# Editing a minibinder against a PadR family regulator

The target was a PadR family transcriptional regulator from Methanosarcinaceae. Its binding site comprised an extended strand and the helices and loops around it.

Target sequence: MLLERKEDENRISKMNNFSYFQQSLDKNKKLGLNNEELETIIKKHLDVIVLSLLKKKPMCGQDIIKEIFAQFDVFINQSSIYPILYSLKDRHVIEIHPLKGDLRTKIYVPTEKGMDLIDEKLNDFAIALNYMLSLIR

Starting minibinder (83 residues): MPKTPEEVFDAGLAALTEFAEEQQPGSRTIEVDKHLTEGEDIDYFIDLVVEDEDGERTAYFMQLDESVADLTVEEMLELIRAQ

Predicted complex (target, then binder):
């Protein structure tokens, strides 16, 4: 009994330092856009996409991957997302809050100063994009 | 001796691949991606994309930190199954 309780507590502790999820990549085919070009654009400006999503609501890395797929039919792997999140955290643009009731999930939340930096970054990107659109159209 | 990062990735990928085969027998691996963060925290990220015979794709994601990096393939697989 005591040994079984100790093993259960050890297993629960290891589960807190390990995460797993899965996601179907079946595309909805609604966009009518060349998916390869959209994927390239999304991946090249992934930092802007991540900041836009975190500005709307706190998310974990898995939520961000799922949301990008839901909105754009574009699969983003963890190696693309987490370096961005960790860089933003190290610069104090975002911070980690634990999810209540789920010890494994790290929720990323903009800091007060981070929101100002996010707004500036997104506005600068929007201005640059307008210049490019003027050229193309 | 503690595992090298490559040994950690090899064990994690083996566990994730076995789990994916259990979920989708006969599927084939399309993509594997590995990422190590070495900043304030050390985390190992593994992505596995498989495709079944119908051409449908599934992504499997794993993350672990240093405290569980020395787990065996079977121990990692047991943690995946418990999620």
């Amino acid at each position: 009994m005591l040994l079984e309780r100790k093993e259960d507590e050890n297993r629960i502790s290891k589960m807190n330092n390990f995460s797993y999820f899965q996601q179907s990549l079946d595309k909805n085919k609604k966009l009518g856009l060349n998916n390869e070009e959209l994927e390239t654009i999304i991946k090249k400006h992934l930092d802007v996409i991540v900041l836009s999503l975190l500005k709307k609501k706190p998310m974990c890395g898995q939520d961000i991957i799922k949301e990008i797929f839901a909105q754009f039919d574009v699969f983003i792997n963890q190696s693309s997302i987490y370096p961005i999140l960790y860089s933003l955290k190290d610069r104090h643009v975002i911070e980690i809050h634990p999810l209540k009731g789920d010890l494994r999930t790290k929720i990323y939340v903009p800091t007060e100063k981070g929101m100002d930096l996010i707004d500036e970054k997104l506005n600068d990107f929007a201005i640059a994009l307008n210049y490019m659109l003027s050229l193309i159209r | 001796m503690p595992k090298t990062p490559e040994e950690v990735f090899d064990a994690g990928l083996a566990a994730l691949t076995e789990f994916a085969e259990e979920q989708q027998p006969g599927s084939r691996t399309i993509e594997v991606d590995k990422h190590l963060t070495e900043g304030e925290d050390i985390d190992y990220f593994i992505d596995l994309v498989v495709e079944d015979e119908d051409g449908e794709r599934t992504a499997y994601f794993m993350q672990l930190d240093e405290s569980v990096a020395d787990l065996t393939v079977e121990e990692m697989l047991e943690l995946i199954r418990a999620q």

All structures and binding effects described here were predicted by computation rather than measured in the laboratory.

Initially, the binder's third strand paired with target residues S19 to L25. Its first two strands faced target N77 to Y86, and its helices lay against target K14, M15, F18 and Y20. Each trial edited the working design, the best binder up to that point, and was compared with it.

## 1. F61→Y/Q63→H

Engineered into the starting binder, F61→Y/Q63→H was predicted to tighten binding greatly. The third strand slid two residues along the target, so that binder position 61 paired with target S19 instead of F21, and position 63 with target N17 instead of S19. The tyrosine kept its packing against target F21, I65 and Q78 and added a hydrogen bond to the backbone of target I76. The effects of the edits and the shift could not be separated, and both edits were carried forward.

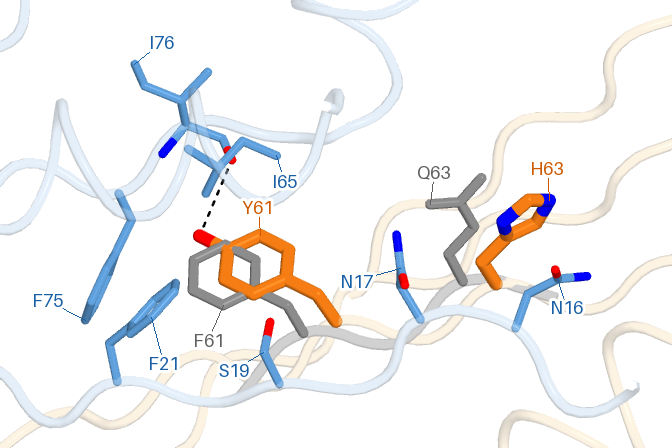
F61→Y/Q63→H near target N17, S19, F21, I65 and I76, with old side chains gray, new ones orange and target residues blue. Only one of the repeated predictions is pictured each time, with dashes for its possible hydrogen bonds; a bond that most other predictions lack is treated as absent in the text.

## 2. D33→E/L79→M

With D33→E/L79→M, the modelled association seemed to deteriorate. On the first strand, glutamate still touched target N77 but lost the aspartate's hydrogen bond to target S79, perhaps because its extra length misplaced the carboxylate. In the second helix, methionine retained target M15 but lost I12. Either loss could have contributed, and neither edit was kept.

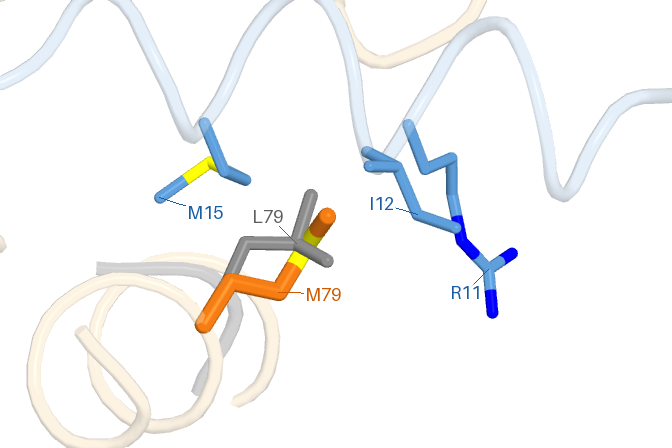
L79→M near target R11, I12 and M15.

## 3. F45→Y/I80→V

When the binder carried F45→Y/I80→V, its predicted affinity fell sharply. Binder F45, on the second strand, had rested against target Q78 and Y82, and binder I80, in the second helix, against target F18. The variant could not be placed reliably and was discarded. A poorly accommodated hydroxyl or reduced hydrophobic packing remained conjectural causes.

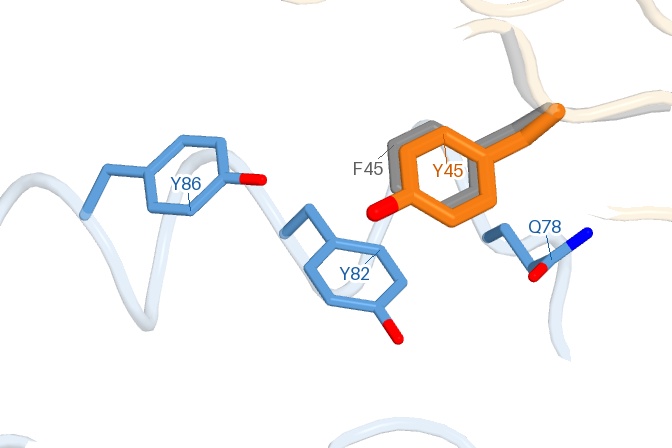
F45→Y laid onto the working design's pose, near target Q78, Y82 and Y86.

## 4. E56→K/L64→F

E56→K/L64→F gave a far better predicted binder. The third strand returned to its original register, binder R57 again pairing with target L25, and binder T58 gained a hydrogen bond to target S24. The phenylalanine met target F18, a suitable aromatic partner, whereas leucine had met target M15. The lysine gave up the glutamate's hydrogen bond to target Q22 and only grazed target S24 to K27. It may have relieved repulsion, since binder E56 had lain near target D26 in the original register. Both edits entered the working design, their separate contributions unknown.

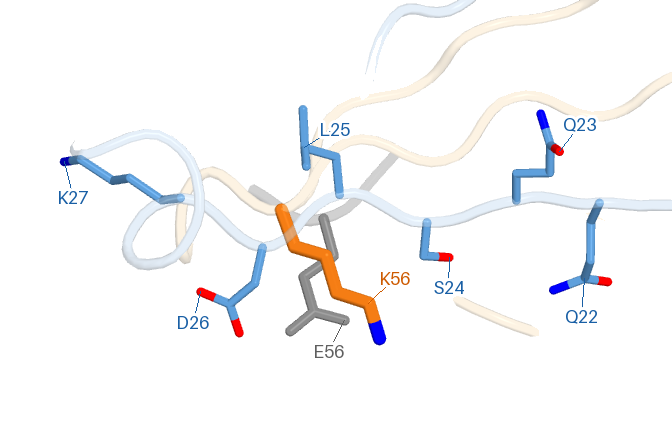
E56→K beside target Q22 to K27.

## 5. D47→E/A82→V

Once D47→E/A82→V was made, the computed interaction was severely undermined. Binder D47, on the second strand, had hydrogen-bonded to both the backbone and side chain of target Q78, while binder A82, in the second helix, scarcely reached target M15. A longer acid plausibly broke that precise arrangement, although no dependable complex emerged to show it. The edits were dropped.

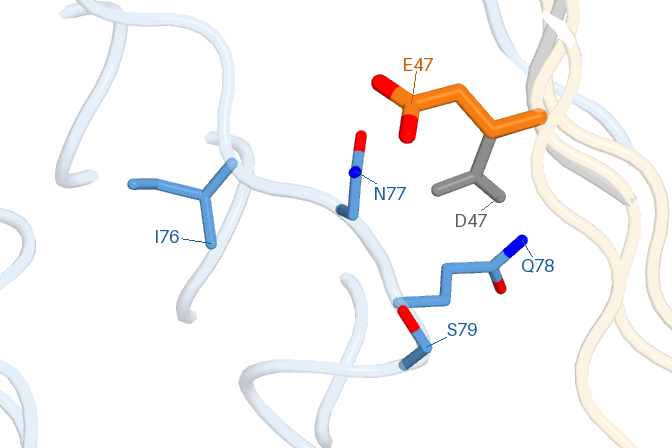
D47→E laid onto the working design's pose, beside target I76 to S79.

## 6. F19→W/L71→I

F19→W/L71→I had an essentially neutral influence on predicted binding. In the first helix, tryptophan kept the contact with target Y20 and added a hydrogen bond to it. The loop isoleucine, like leucine, lay against target K14, which gained a salt bridge with binder E75. These additions brought no clear benefit, and the working design stood.

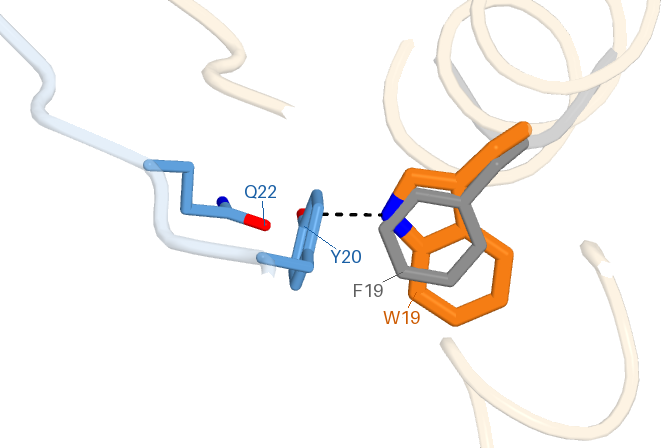
F19→W near target Y20 and Q22.

## 7. A59→P/M76→V

Introduced into the working design, A59→P/M76→V was predicted to loosen binding greatly. Proline still touched target F75 but lost the alanine's backbone hydrogen bonding with target Q23. Lacking an amide hydrogen, it probably disrupted the pairing of the third strand. The valine in the second helix also gave up a marginal contact with target F18. Neither edit was retained.

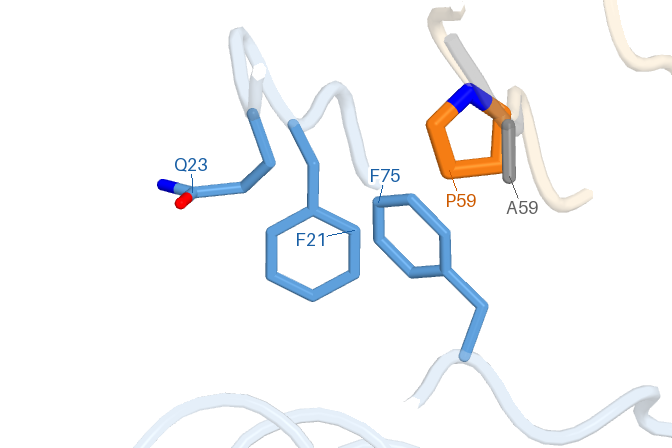
A59→P near target F21, Q23 and F75.

## 8. T37→L/I46→L

With T37→L/I46→L, the modelled association seemed to hold. On the first strand, binder L37 covered target Y86 as threonine had, suggesting that this contact needed no hydroxyl. On the second, binder position 46 lost its backbone hydrogen bond to target Q78 at no evident net cost. The working design was unchanged.

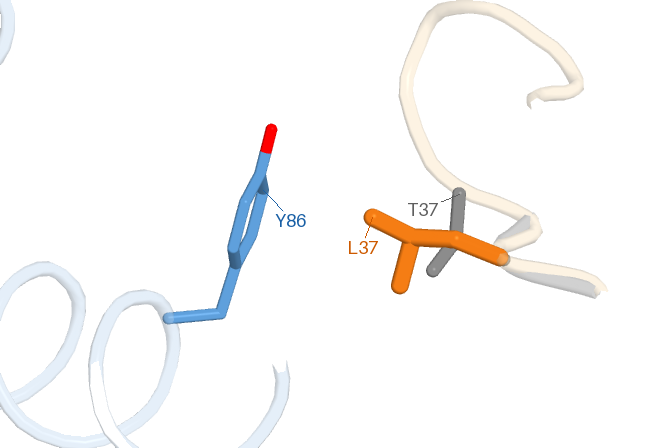
T37→L beside target Y86.

## 9. F64→Q/L79→I

When the binder carried F64→Q/L79→I, its predicted affinity held about steady. Glutamine largely surrendered the ring's contact with target F18, and isoleucine kept target F18 but lost M15. Binder L71 and M76 both gained contact with target F18, possibly compensating. The edits were not adopted.

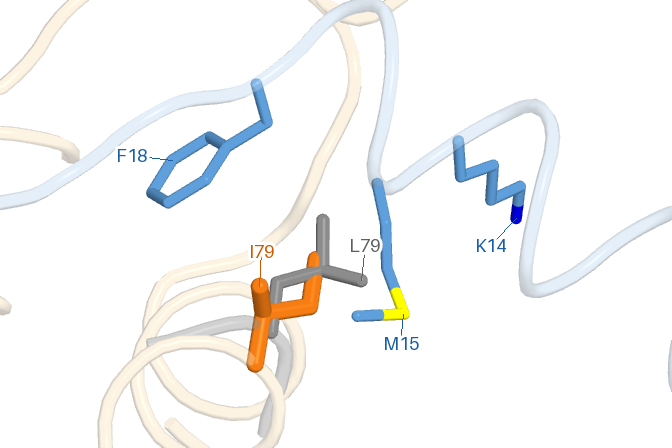
L79→I near target K14, M15 and F18.

## 10. Y61→A/V68→A

Y61→A/V68→A gave a far worse predicted binder. Binder A61 maintained backbone pairing with target F21 but no longer reached target Q23, I65 or I76. In the following loop, binder A68 lost the valine's contacts with target K14, N17 and F18. Both truncations probably left the interface underfilled, and they were discarded.

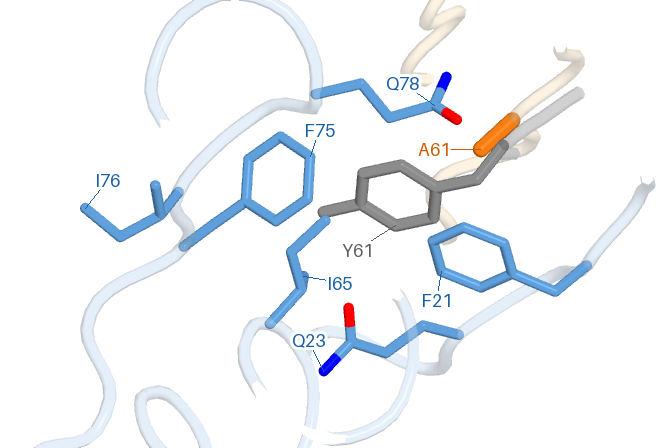
Y61→A among target F21, Q23, I65, I76 and Q78.

## 11. G55→F/Y61→A

Once G55→F/Y61→A was made, the computed interaction was weakened. The phenylalanine, at the start of the third strand, reached target N28, whereas glycine had only brushed target L25 and K27. Alanine again lost target Q23, I65 and I76. This repetition implicated the missing ring, although Y61→A was never tested alone. The pair was not kept.

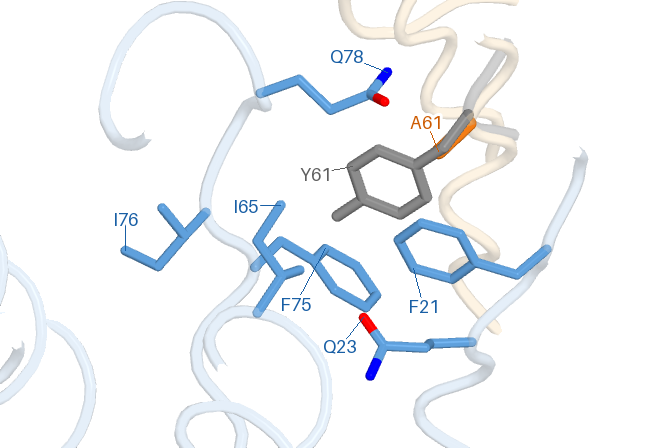
Y61→A near target F21, Q23, I65, F75 and Q78.

## 12. D43→L/L71→M

D43→L/L71→M had little influence on predicted binding. Leucine removed the second strand's salt bridges from position 43 to target R104 and K106, while methionine preserved the loop's contact with target K14. Binder E40 and D41 formed new bridges to target K89 and K106, respectively, so neighboring acids may have substituted. The working design stayed as it was.

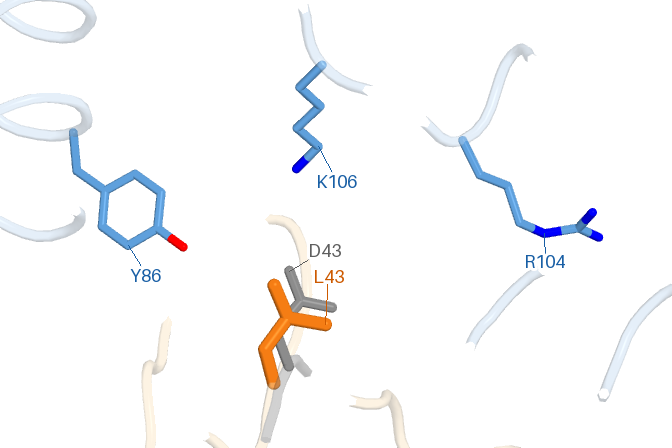
D43→L near target Y86, R104 and K106.

## 13. E31→H/L79→W

Built into the working design, E31→H/L79→W was predicted to preserve binding. On the first strand, histidine lost the glutamate's hydrogen bond to target N77. The bulky tryptophan extended the second helix's contacts from target M15 and F18 to R11 and K14. The changes may have offset one another or simply mattered little, and neither was carried forward.

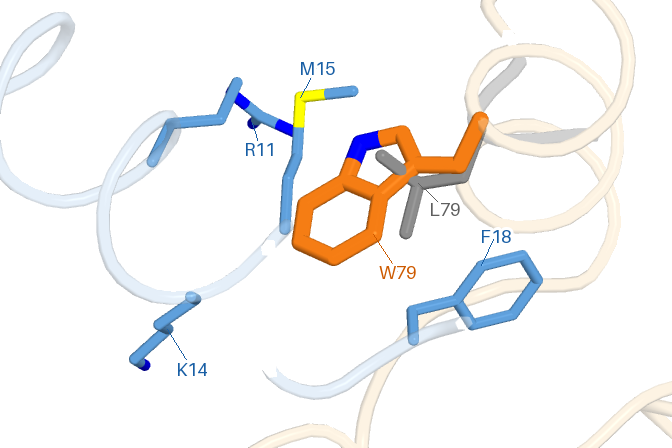
L79→W near target R11, K14, M15 and F18.

## 14. F19→H/F64→Y

With F19→H/F64→Y, the modelled association appeared much the same. Histidine lay against target Y20 and added a hydrogen bond, as tryptophan had, while tyrosine remained on target F18. Both positions seemed to accept more polar rings, but the edits were not adopted.

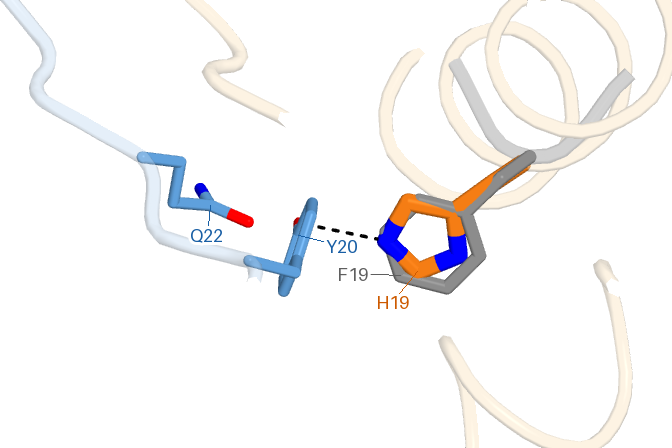
F19→H near target Y20 and Q22.

## 15. D33→T/Y60→M

When the binder carried D33→T/Y60→M, its predicted affinity dropped steeply. Threonine lost the hydrogen bond to target S79 and hardly reached target N77. On the third strand, methionine retained target Y20 but lost Q22, perhaps for want of a broad ring. Hydrogen bonds from binder E31 and T58 also disappeared. Either edit could have been responsible, and both were dropped.

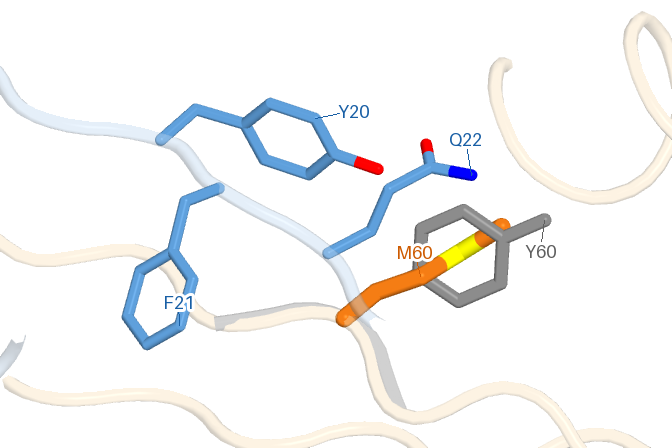
Y60→M beside target Y20, F21 and Q22.

## 16. D54→N/Y61→F

D54→N/Y61→F gave no appreciable change in predicted binding. The loop asparagine, like aspartate, only skimmed target K27. Phenylalanine lost the hydrogen bond to target I76 but still contacted target F21, Q23, I65 and Q78. In this background, the ring therefore seemed more important than its hydroxyl. The working design was retained.

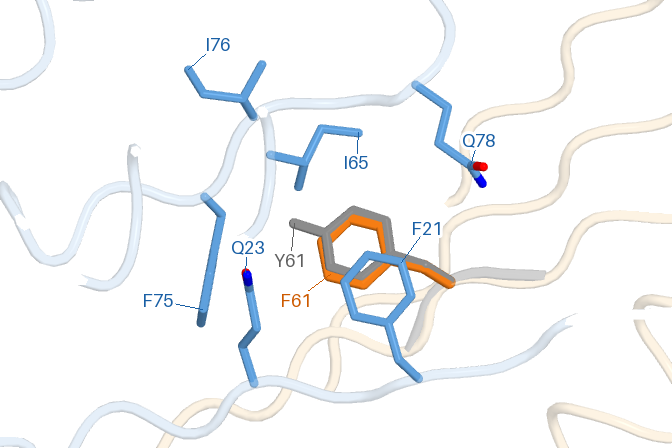
Y61→F among target F21, Q23, I65, I76 and Q78.

## 17. D33→L/Q83→W

Once D33→L/Q83→W was made, the computed interaction was greatly weakened. The terminal tryptophan added contacts with target F18, S19 and R104 and a hydrogen bond to the backbone of target Y20. Leucine, however, could not hydrogen-bond to target S79, and binder E31 and S67 lost their bonds to target N77 and N17, respectively. Earlier replacements of binder D33 cast suspicion on the leucine, without clearing the tryptophan. Neither was kept.

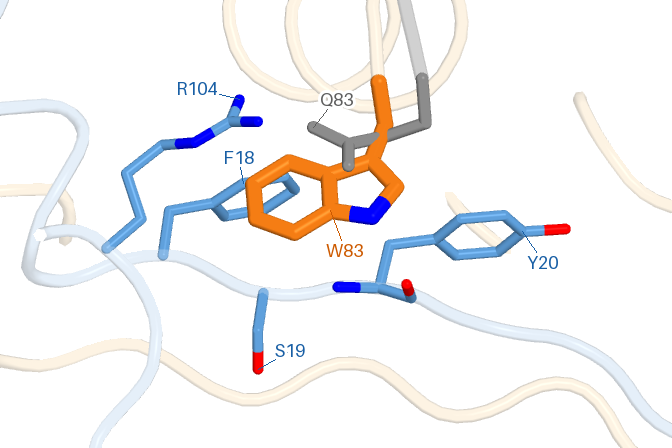
Q83→W near target F18, S19, Y20 and R104.

## The final design and what the predictions favored

The best design came from trial 4 and carried E56→K/F61→Y/Q63→H/L64→F. It was predicted to bind far better than the starting design, with a confidently modelled interface.

Final sequence: MPKTPEEVFDAGLAALTEFAEEQQPGSRTIEVDKHLTEGEDIDYFIDLVVEDEDGKRTAYYMHFDESVADLTVEEMLELIRAQ

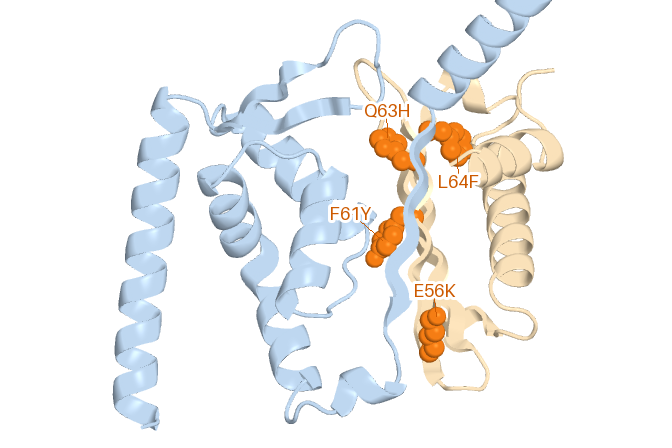
The final complex, with the target pale blue, the binder pale orange and side chains differing from the start as orange spheres.

The predictions favored a binder strand paired along target N17 to L25, with an aromatic ring at binder position 61 against target F21, Q23, I65 and Q78. They also favored short acids at binder positions 33 and 47, bonding to target S79 and Q78, respectively. Binder F45, Y60, V68 and I80 supplied packing that seemed worth retaining, although paired edits left their individual importance uncertain. Binder K56 and F64 were favored together, possibly by avoiding an acid beside target D26 and covering target F18.

Binder positions 19, 37, 43, 64 and 71 appeared tolerant, and extra contacts alone did not ensure better predicted binding. The predictions argued against proline within the paired strand, alanine in place of the ring at binder position 61, and replacement of binder D33 or D47, even by glutamate.